Engineer: The starting design is a 94-residue minibinder: DDYDDDFEGLSEEELKEFFKKLDDLFDELMEIVKNADVDSEEEFEELLYELEDLFEEKYAEIQAEFENFSEDDFGIQYYIWLMKQKVRKVWESR

Its target is the abasic site processing protein from Actinomycetes: MCGRYANTKSGEELGRYFEADEVDDVAMPASWNIAPTQQVPIVVDRLSKTDPDEVPPSRLVTSARWSLVPRWATELTSKYPTFNARSETVSEKRTFSGALVRSRALLPADGYYEWHTVTGADGKPVKTPHYIHDPVEGELSFAGLYSWWRPPVADGQEPVPWMLTATILTRAASGPAASIHDRAPVMLPRELVDEWLDPTVEGDQALVDAMVAESEAVLERLELHPVAPLRGDGPHLIEPLAR

Predicted structure:
Amino acid sequence: MCGRYANTKSGEELGRYFEADEVDDVAMPASWNIAPTQQVPIVVDRLSKTDPDEVPPSRLVTSARWSLVPRWATELTSKYPTFNARSETVSEKRTFSGALVRSRALLPADGYYEWHTVTGADGKPVKTPHYIHDPVEGELSFAGLYSWWRPPVADGQEPVPWMLTATILTRAASGPAASIHDRAPVMLPRELVDEWLDPTVEGDQALVDAMVAESEAVLERLELHPVAPLRGDGPHLIEPLAR
Amino acid sequence: DDYDDDFEGLSEEELKEFFKKLDDLFDELMEIVKNADVDSEEEFEELLYELEDLFEEKYAEIQAEFENFSEDDFGIQYYIWLMKQKVRKVWESR
């Protein structure tokens, strides 16, 4: 599972970086310790609701809950984690297949964390977090999916607002990251962002497989270093461990 | 339940057993909070760090009981978050 990351860019900075048409007026605070179910920045391209054939898609930077809730869910909380979706089978999974068609997202990140497990002196596993980042681009673009969700409305109660939710696609790790963990996020080269987000194209397994193949170049150039246990939140969390 | 399509390596019976053990672990930590000698938000925050460490230890014991367990399918970080939500509800109801 790819279950922890950092993003320190504001919505305005992300809007400039991804050339967005709009940045939602919602809080997007910097964090070095983003965990599942937290609100995170996402980038999406959306069709016009009134004139989809005449008005081109518009790019929005907004906030979503990191753990996708499928439309058919009756509760917000589940014992089945949905903050990741395996790219190898995503088109076959009912949780994700609907969103793949026209609800693709990008989750920006400074970098992410994974734990390296080794056997300790007592025979028990020791897990050390590592910060993983792109020294060339400095920004990661996680391929993801989004879903709008609202709990079922009971008789006599007012409906709650719709909630935007998202998941990150995963793949088999390769390059430096494979030395510590066997999975990685699907991280898009910058030139493929427009293709992934394009809501005029129906997404399928072939699109996903193409993005996964292209993500190989990003994985091959990643750098990583061990860090202290992830406690609290702040820039110290990405500092290399002292000797 | 349409969620279960993402879990490889565990049978339907093994999933049921895993979730039962996970629920028992949640109940154990909730009982600790219910009985803890803690009377401020600051002290509760410190207790949460101790509970996280205990959860990680106990979760590793549960994980070891399943021959085909995959960490990709059962992310500990999600269950740590879920544990924290459950124990906070107990704290707030004291």

How does the binder sit?

Analyst: Its N-terminal loop lays D2, Y3 and F7 across the target's W72, Y80, P81 and R94. F19 in helix 1 and Y78 and Y79 in helix 3 gather around the target loop from S78 to F83, while the binder's D72 pairs with target arginines R86 and R183. All structures and binding outcomes here are computed, and none is measured.

Engineer: Is binding preserved, improved or reduced following S70D?

Analyst: Improved, the predictions say. The serine, in a binder loop, has no steady partner, whereas aspartate forms a salt bridge with the target's R86. Added negative charge appears to suit this basic patch, and the mutant becomes the running best.

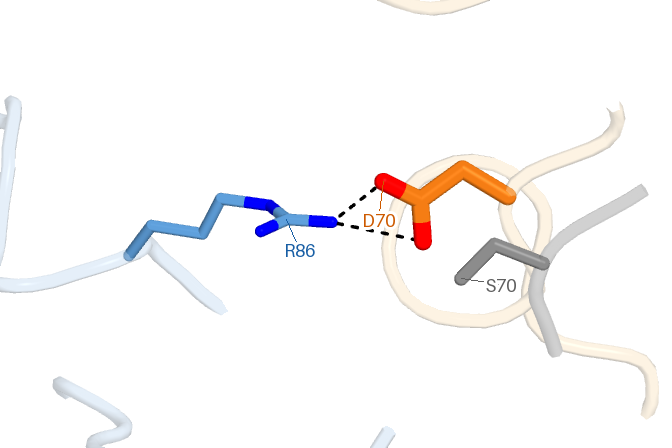
S70D beside target R86, with the old side chain gray, the new one orange and the target residue blue. Each close-up shows one of several predicted models, with close polar atoms joined by dashes; a bond that most other predictions lack is treated as absent in the text.

Engineer: What does L82S do to affinity for the target?

Analyst: It reduces predicted affinity sharply. Leucine in helix 3 rests against the target's T77, and with serine no reliable bound arrangement emerges. A short polar side chain may leave that surface uncovered or weaken the helix. Leucine stays.

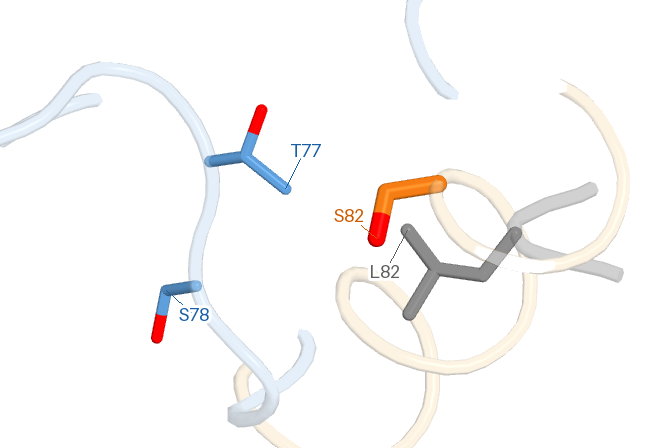
L82S laid onto the earlier pose, with target T77 and S78.

Engineer: Would Y3F tighten or loosen the grip on the target?

Analyst: Loosen it, as modelled. The loop tyrosine touches the target's P70, W72, S78, Y80, T82 and T95, but phenylalanine keeps only W72 and Y80. The two differ by just a hydroxyl, which presumably helps seat the ring. Tyrosine stays.

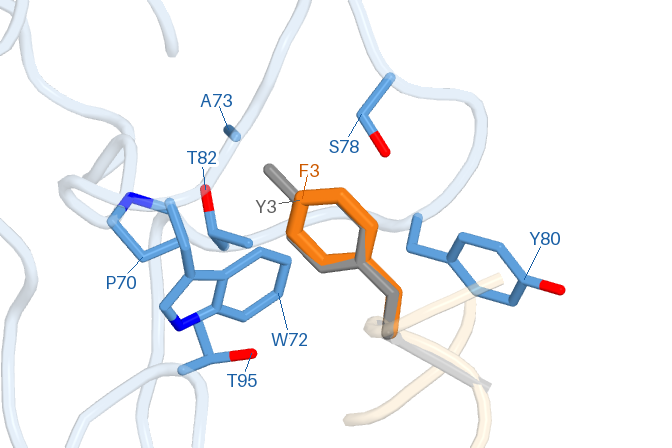
Y3F among target P70, W72, S78, Y80, T82 and T95.

Engineer: Will D1N with D4M let the binder engage the target more strongly?

Analyst: Yes, stronger binding is predicted, and both join the running best. Binder position 1 goes from grazing the target's W72 to grazing its Y80, and position 4 eases away from that same Y80. The binder's D5 gains a salt bridge to target R94. Thinning the loop's crowded negative charge may help it settle, but neither substitution can be credited alone.

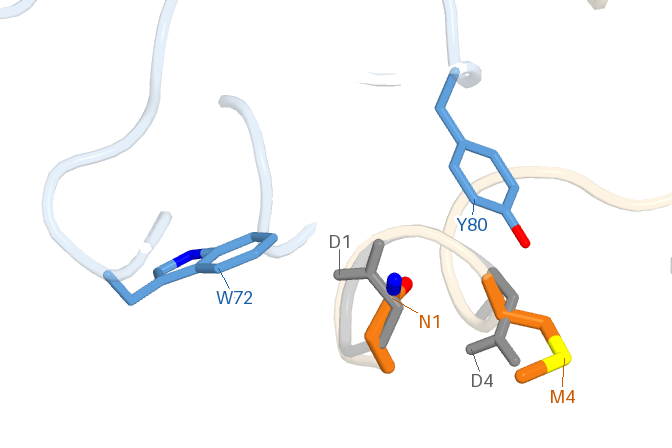
D1N and D4M with target W72 and Y80.

Engineer: If Y49K were adopted, would it be worth keeping?

Analyst: No, predicted binding declines. The helix 2 tyrosine lies against the target's R231 and hydrogen-bonds to the backbone of its G232. Lysine finds no lasting partner, the pose shifts, and binder D2 loses its salt bridge to target R94. A positive charge probably makes a poorer neighbour for arginine than a ring does.

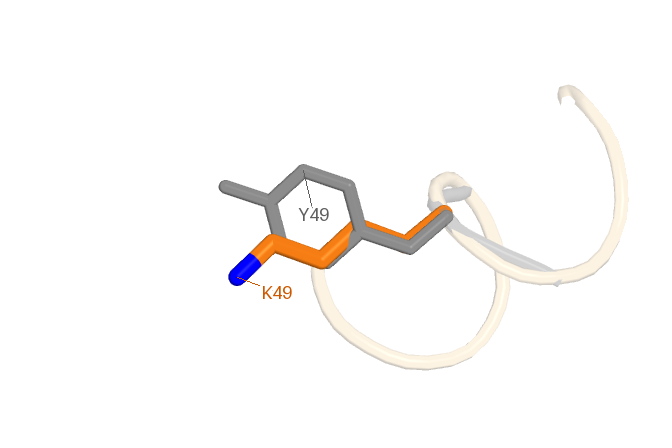
Y49K, with the old binder laid onto the new pose and no target residue near enough to draw.

Engineer: Does D2F with V38A bring about stronger binding than that of the running best?

Analyst: No, modelled binding weakens, so neither is kept. Phenylalanine still touches the target's W72 and R94 but cannot replace aspartate's salt bridge to that arginine. Binder loop position 38 makes no steady target contact either way. The lost charge pair is a plausible cause, though V38A could act through the fold.

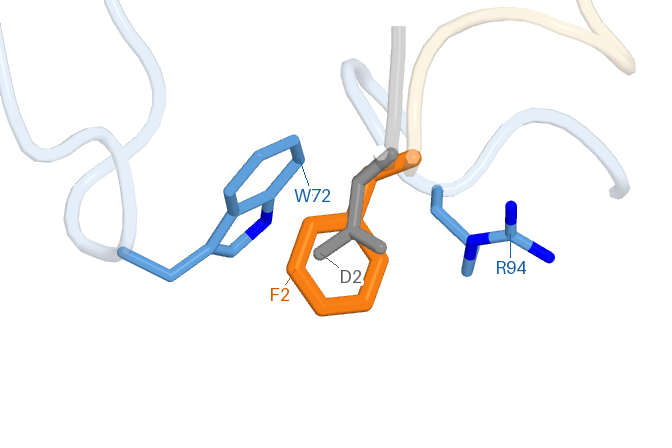
D2F with target W72 and R94.

Engineer: Following F7N, is binding preserved, improved or reduced?

Analyst: Reduced, by prediction. The loop phenylalanine nestles against the target's Y80 and P81, while asparagine holds on to nothing consistently. Those two rings seem to need a broad nonpolar partner, which a small amide cannot supply. F7 stays.

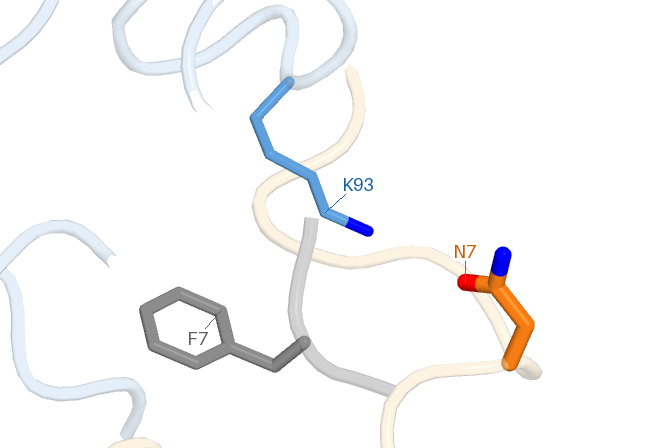
F7N with target K93, the old binder laid onto the new pose.

Engineer: What does Y78D do to affinity?

Analyst: It lowers computed affinity greatly. This helix 3 tyrosine contacts the target's T37, S78, P81 and F83 and hydrogen-bonds to the S78 backbone. The aspartate mutant cannot be placed on the target with confidence, probably because a small charged group fits poorly beside proline and phenylalanine. It is dropped.

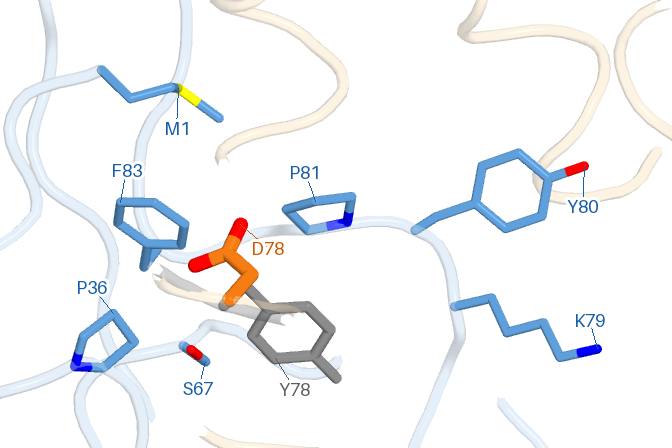
Y78D laid onto the earlier pose, with target residues including P36, P81 and F83.

Engineer: With N1 and M4 now in the binder, would Y3F tighten or loosen the grip?

Analyst: Loosen it, and by a large predicted margin. Of tyrosine's contacts with target P70, W72, S78, Y80 and T82, only W72 survives. The binder's D5 also loses its salt bridge to target R94, and its D6 a backbone hydrogen bond to target K93. The hydroxyl may help organize the whole loop, and Y3 is retained.

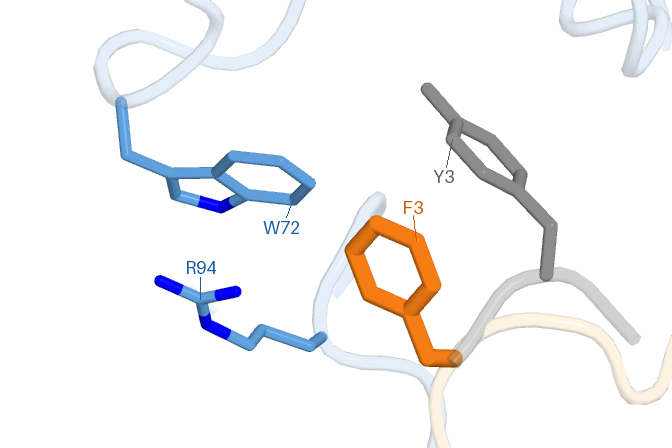
Y3F with target W72 and R94, the old binder laid onto the new pose.

Engineer: Will D5V let the binder engage more strongly?

Analyst: No, less strongly in the model. Aspartate's salt bridge to the target's R94 gives way to a faint valine contact with its P81. The binder shifts, and its Y3 leaves target P70 and W72, suggesting that the acid helps position the loop. D5 stays.

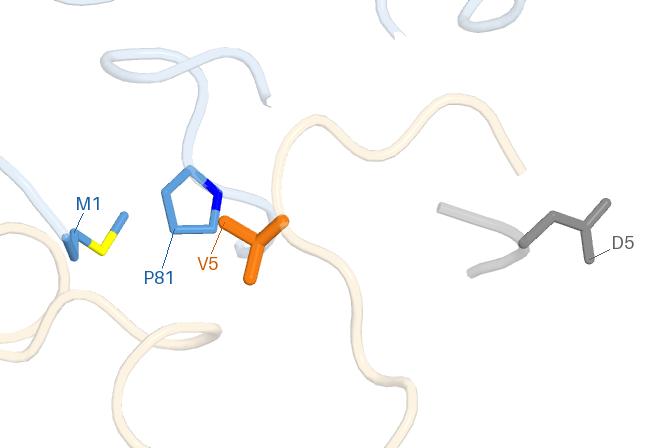
D5V with target M1 and P81, the old binder laid onto the new pose.

Engineer: Would D72L with L82K be worth keeping for binding purposes?

Analyst: No, binding is expected to decline. The loop aspartate pairs with the target's R86, leans on its R183 and hydrogen-bonds to its M1 backbone, and leucine does none of this. At binder position 82, lysine trades leucine's light contacts for a hydrogen bond to the target's S78 backbone. Losing the acid probably hurts, but the two effects are not separated.

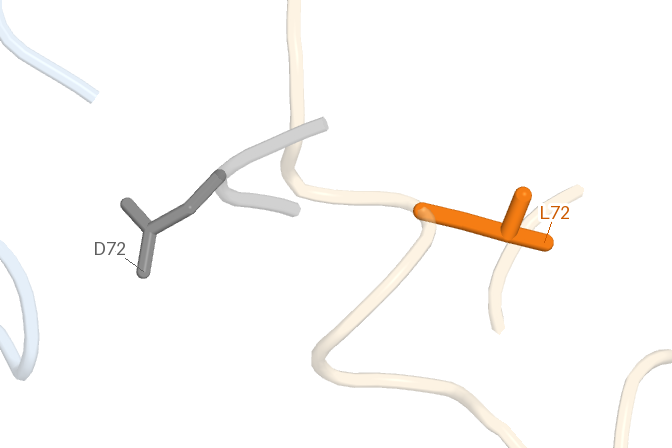
D72L, with the old binder laid onto the new pose and no target residue within drawing range.

Engineer: Does Y78V give stronger binding than the running best?

Analyst: No, predicted binding weakens. Valine keeps the nonpolar contacts with target P81 and F83, but misses T37 and S78, including the backbone hydrogen bond. Hydrophobic bulk apparently does only part of the job, so tyrosine stays.

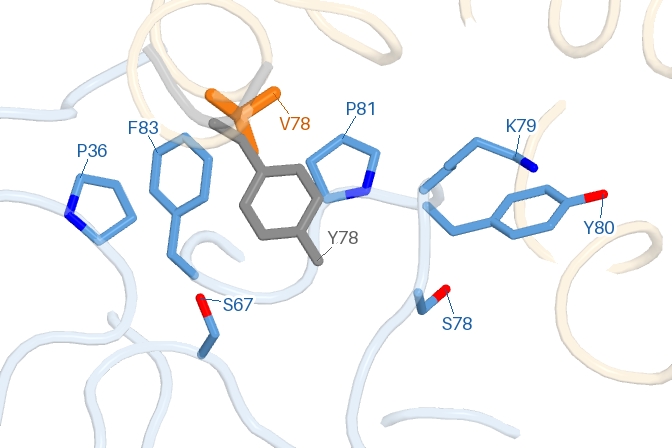
Y78V with target residues including S78, P81 and F83.

Engineer: Is binding preserved, improved or reduced with Y78R?

Analyst: Greatly reduced, the predictions say, with no trustworthy pose to inspect. Arginine is long, but lacks the ring that tyrosine sets against target P81 and F83. Since either charge fares far worse and valine costs less, this site seems to prefer nonpolar surface. The running best is unchanged.

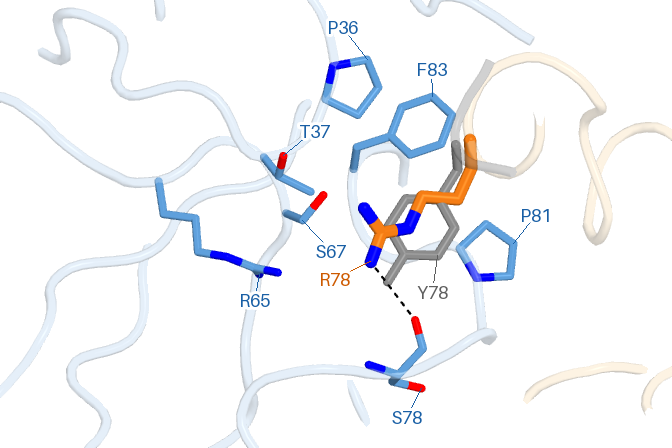
Y78R with target residues including T37, R65, P81 and F83.

Engineer: What do D72L and D73E together do to affinity?

Analyst: They reduce it, as computed, and are dropped. Both loop aspartates form salt bridges with the target's R86, and neither replacement keeps a steady contact. Glutamate preserves the charge, so geometry may matter too, though its effect cannot be separated from leucine's.

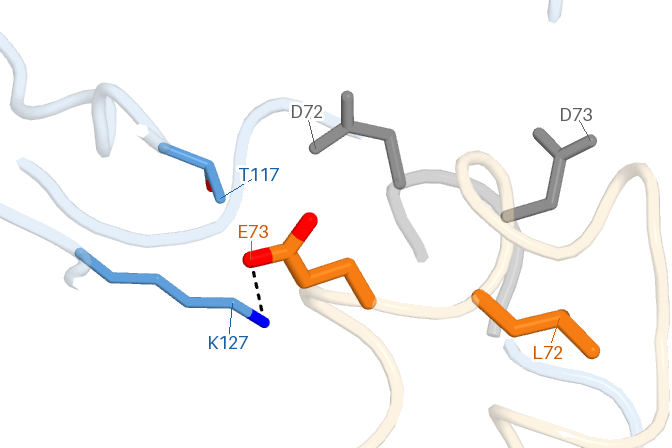
D72L and D73E with target T117 and K127, the old binder laid onto the new pose.

Engineer: Would Y3F with D6E tighten or loosen the grip?

Analyst: Loosen it, by prediction, so neither is kept. Phenylalanine loses target P70 and S78 while picking up T95. The binder's D6 hydrogen-bonds along target K93, R94 and T95, whereas the longer glutamate touches target F96 and makes a backbone hydrogen bond to R86. Y3F is unfavorable alone, so the share due to D6E is unclear.

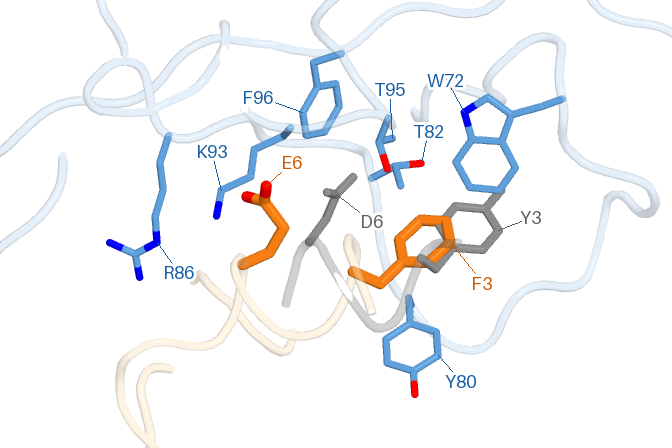
Y3F and D6E with target residues including W72, Y80, R86, K93, T95 and F96.

Engineer: Will F19E make the binder engage the target more strongly?

Analyst: No, weaker engagement is predicted. The helix 1 phenylalanine covers the target's K79 and Y80. Glutamate keeps Y80 and adds a hydrogen bond to it, but loses K79 despite the opposite charge. Nonpolar coverage seems worth more here, and F19 stays.

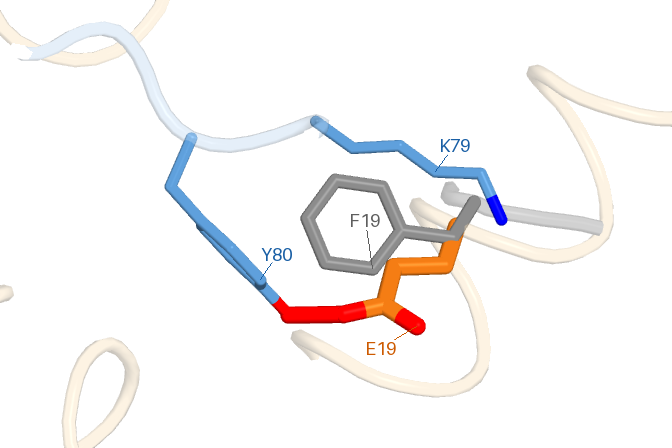
F19E with target K79 and Y80.

Engineer: If W81A were adopted, would it be worth keeping?

Analyst: Yes, predicted binding improves greatly, and this becomes the running best. The helix 3 tryptophan presses on and hydrogen-bonds to the target's T37, while alanine only brushes P36 and T37. However, binder Q85 now hydrogen-bonds to that T37, and binder L82 settles against target T77. Removing the bulky ring plausibly lets the helix seat better.

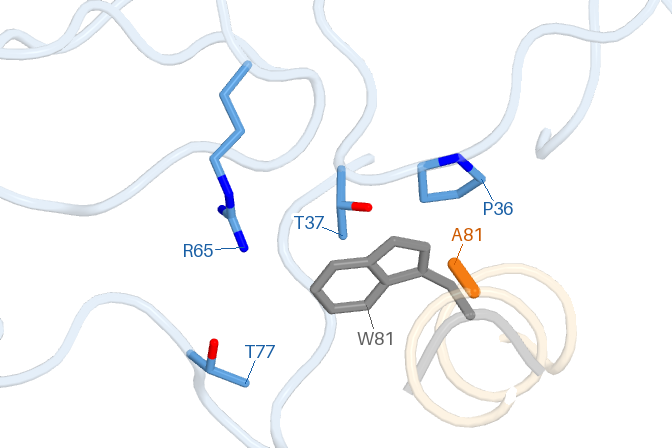
W81A with target P36, T37, R65 and T77.

Engineer: Does A81I bring about stronger binding than the running best?

Analyst: No, modelled binding weakens, so alanine stays. Isoleucine gains a contact with the target's A35, but binder E52 loses its salt bridge to target R4, and binder Q77 no longer rests on target G3 and R4. As with tryptophan, bulk here seems to win a local contact at the expense of others.

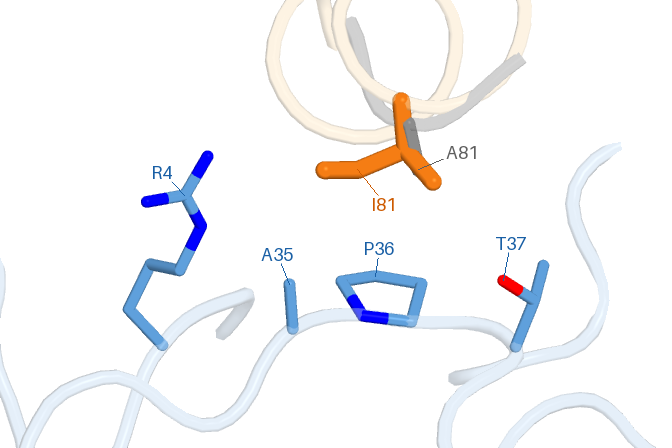
A81I with target R4, A35, P36 and T37.

Engineer: Which design is best overall?

Analyst: The one carrying D1N, D4M, S70D and W81A, with a confidently modelled interface and far better predicted binding than the start: NDYMDDFEGLSEEELKEFFKKLDDLFDELMEIVKNADVDSEEEFEELLYELEDLFEEKYAEIQAEFENFDEDDFGIQYYIALMKQKVRKVWESR

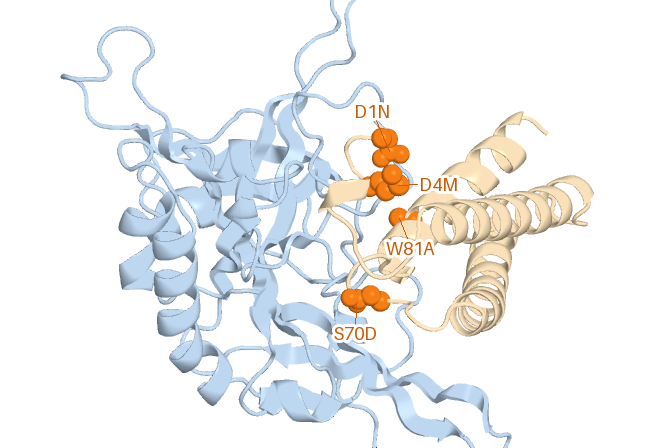
The whole final complex, with the target pale blue, the binder pale orange and side chains that differ from the start as orange spheres.

Engineer: What does this target want from a binder?

Analyst: The predictions favor aromatic side chains around the target's W72, Y80, P81 and F83: tyrosine at binder positions 3 and 78, and phenylalanine at 7 and 19. Another tyrosine at 49 suits the target's R231. They also favor aspartates facing arginines, with binder positions 70, 72 and 73 around target R86, and 2 and 6 near target R94, though several of these are only changed in pairs. Aspartate is preferred to valine at binder position 5, although its salt bridge is absent from the final design. In helix 3, a small alanine at 81 goes well with leucine at 82.

They disfavor either charge at binder position 78, removing the hydroxyl at 3, polar replacements for the rings at 7, 19 and 49, serine at 82, and nonpolar replacements for the loop acids that pair with arginines. They also disfavor bulk at 81, where a side chain that touches less appears to let the rest of the binder fit better.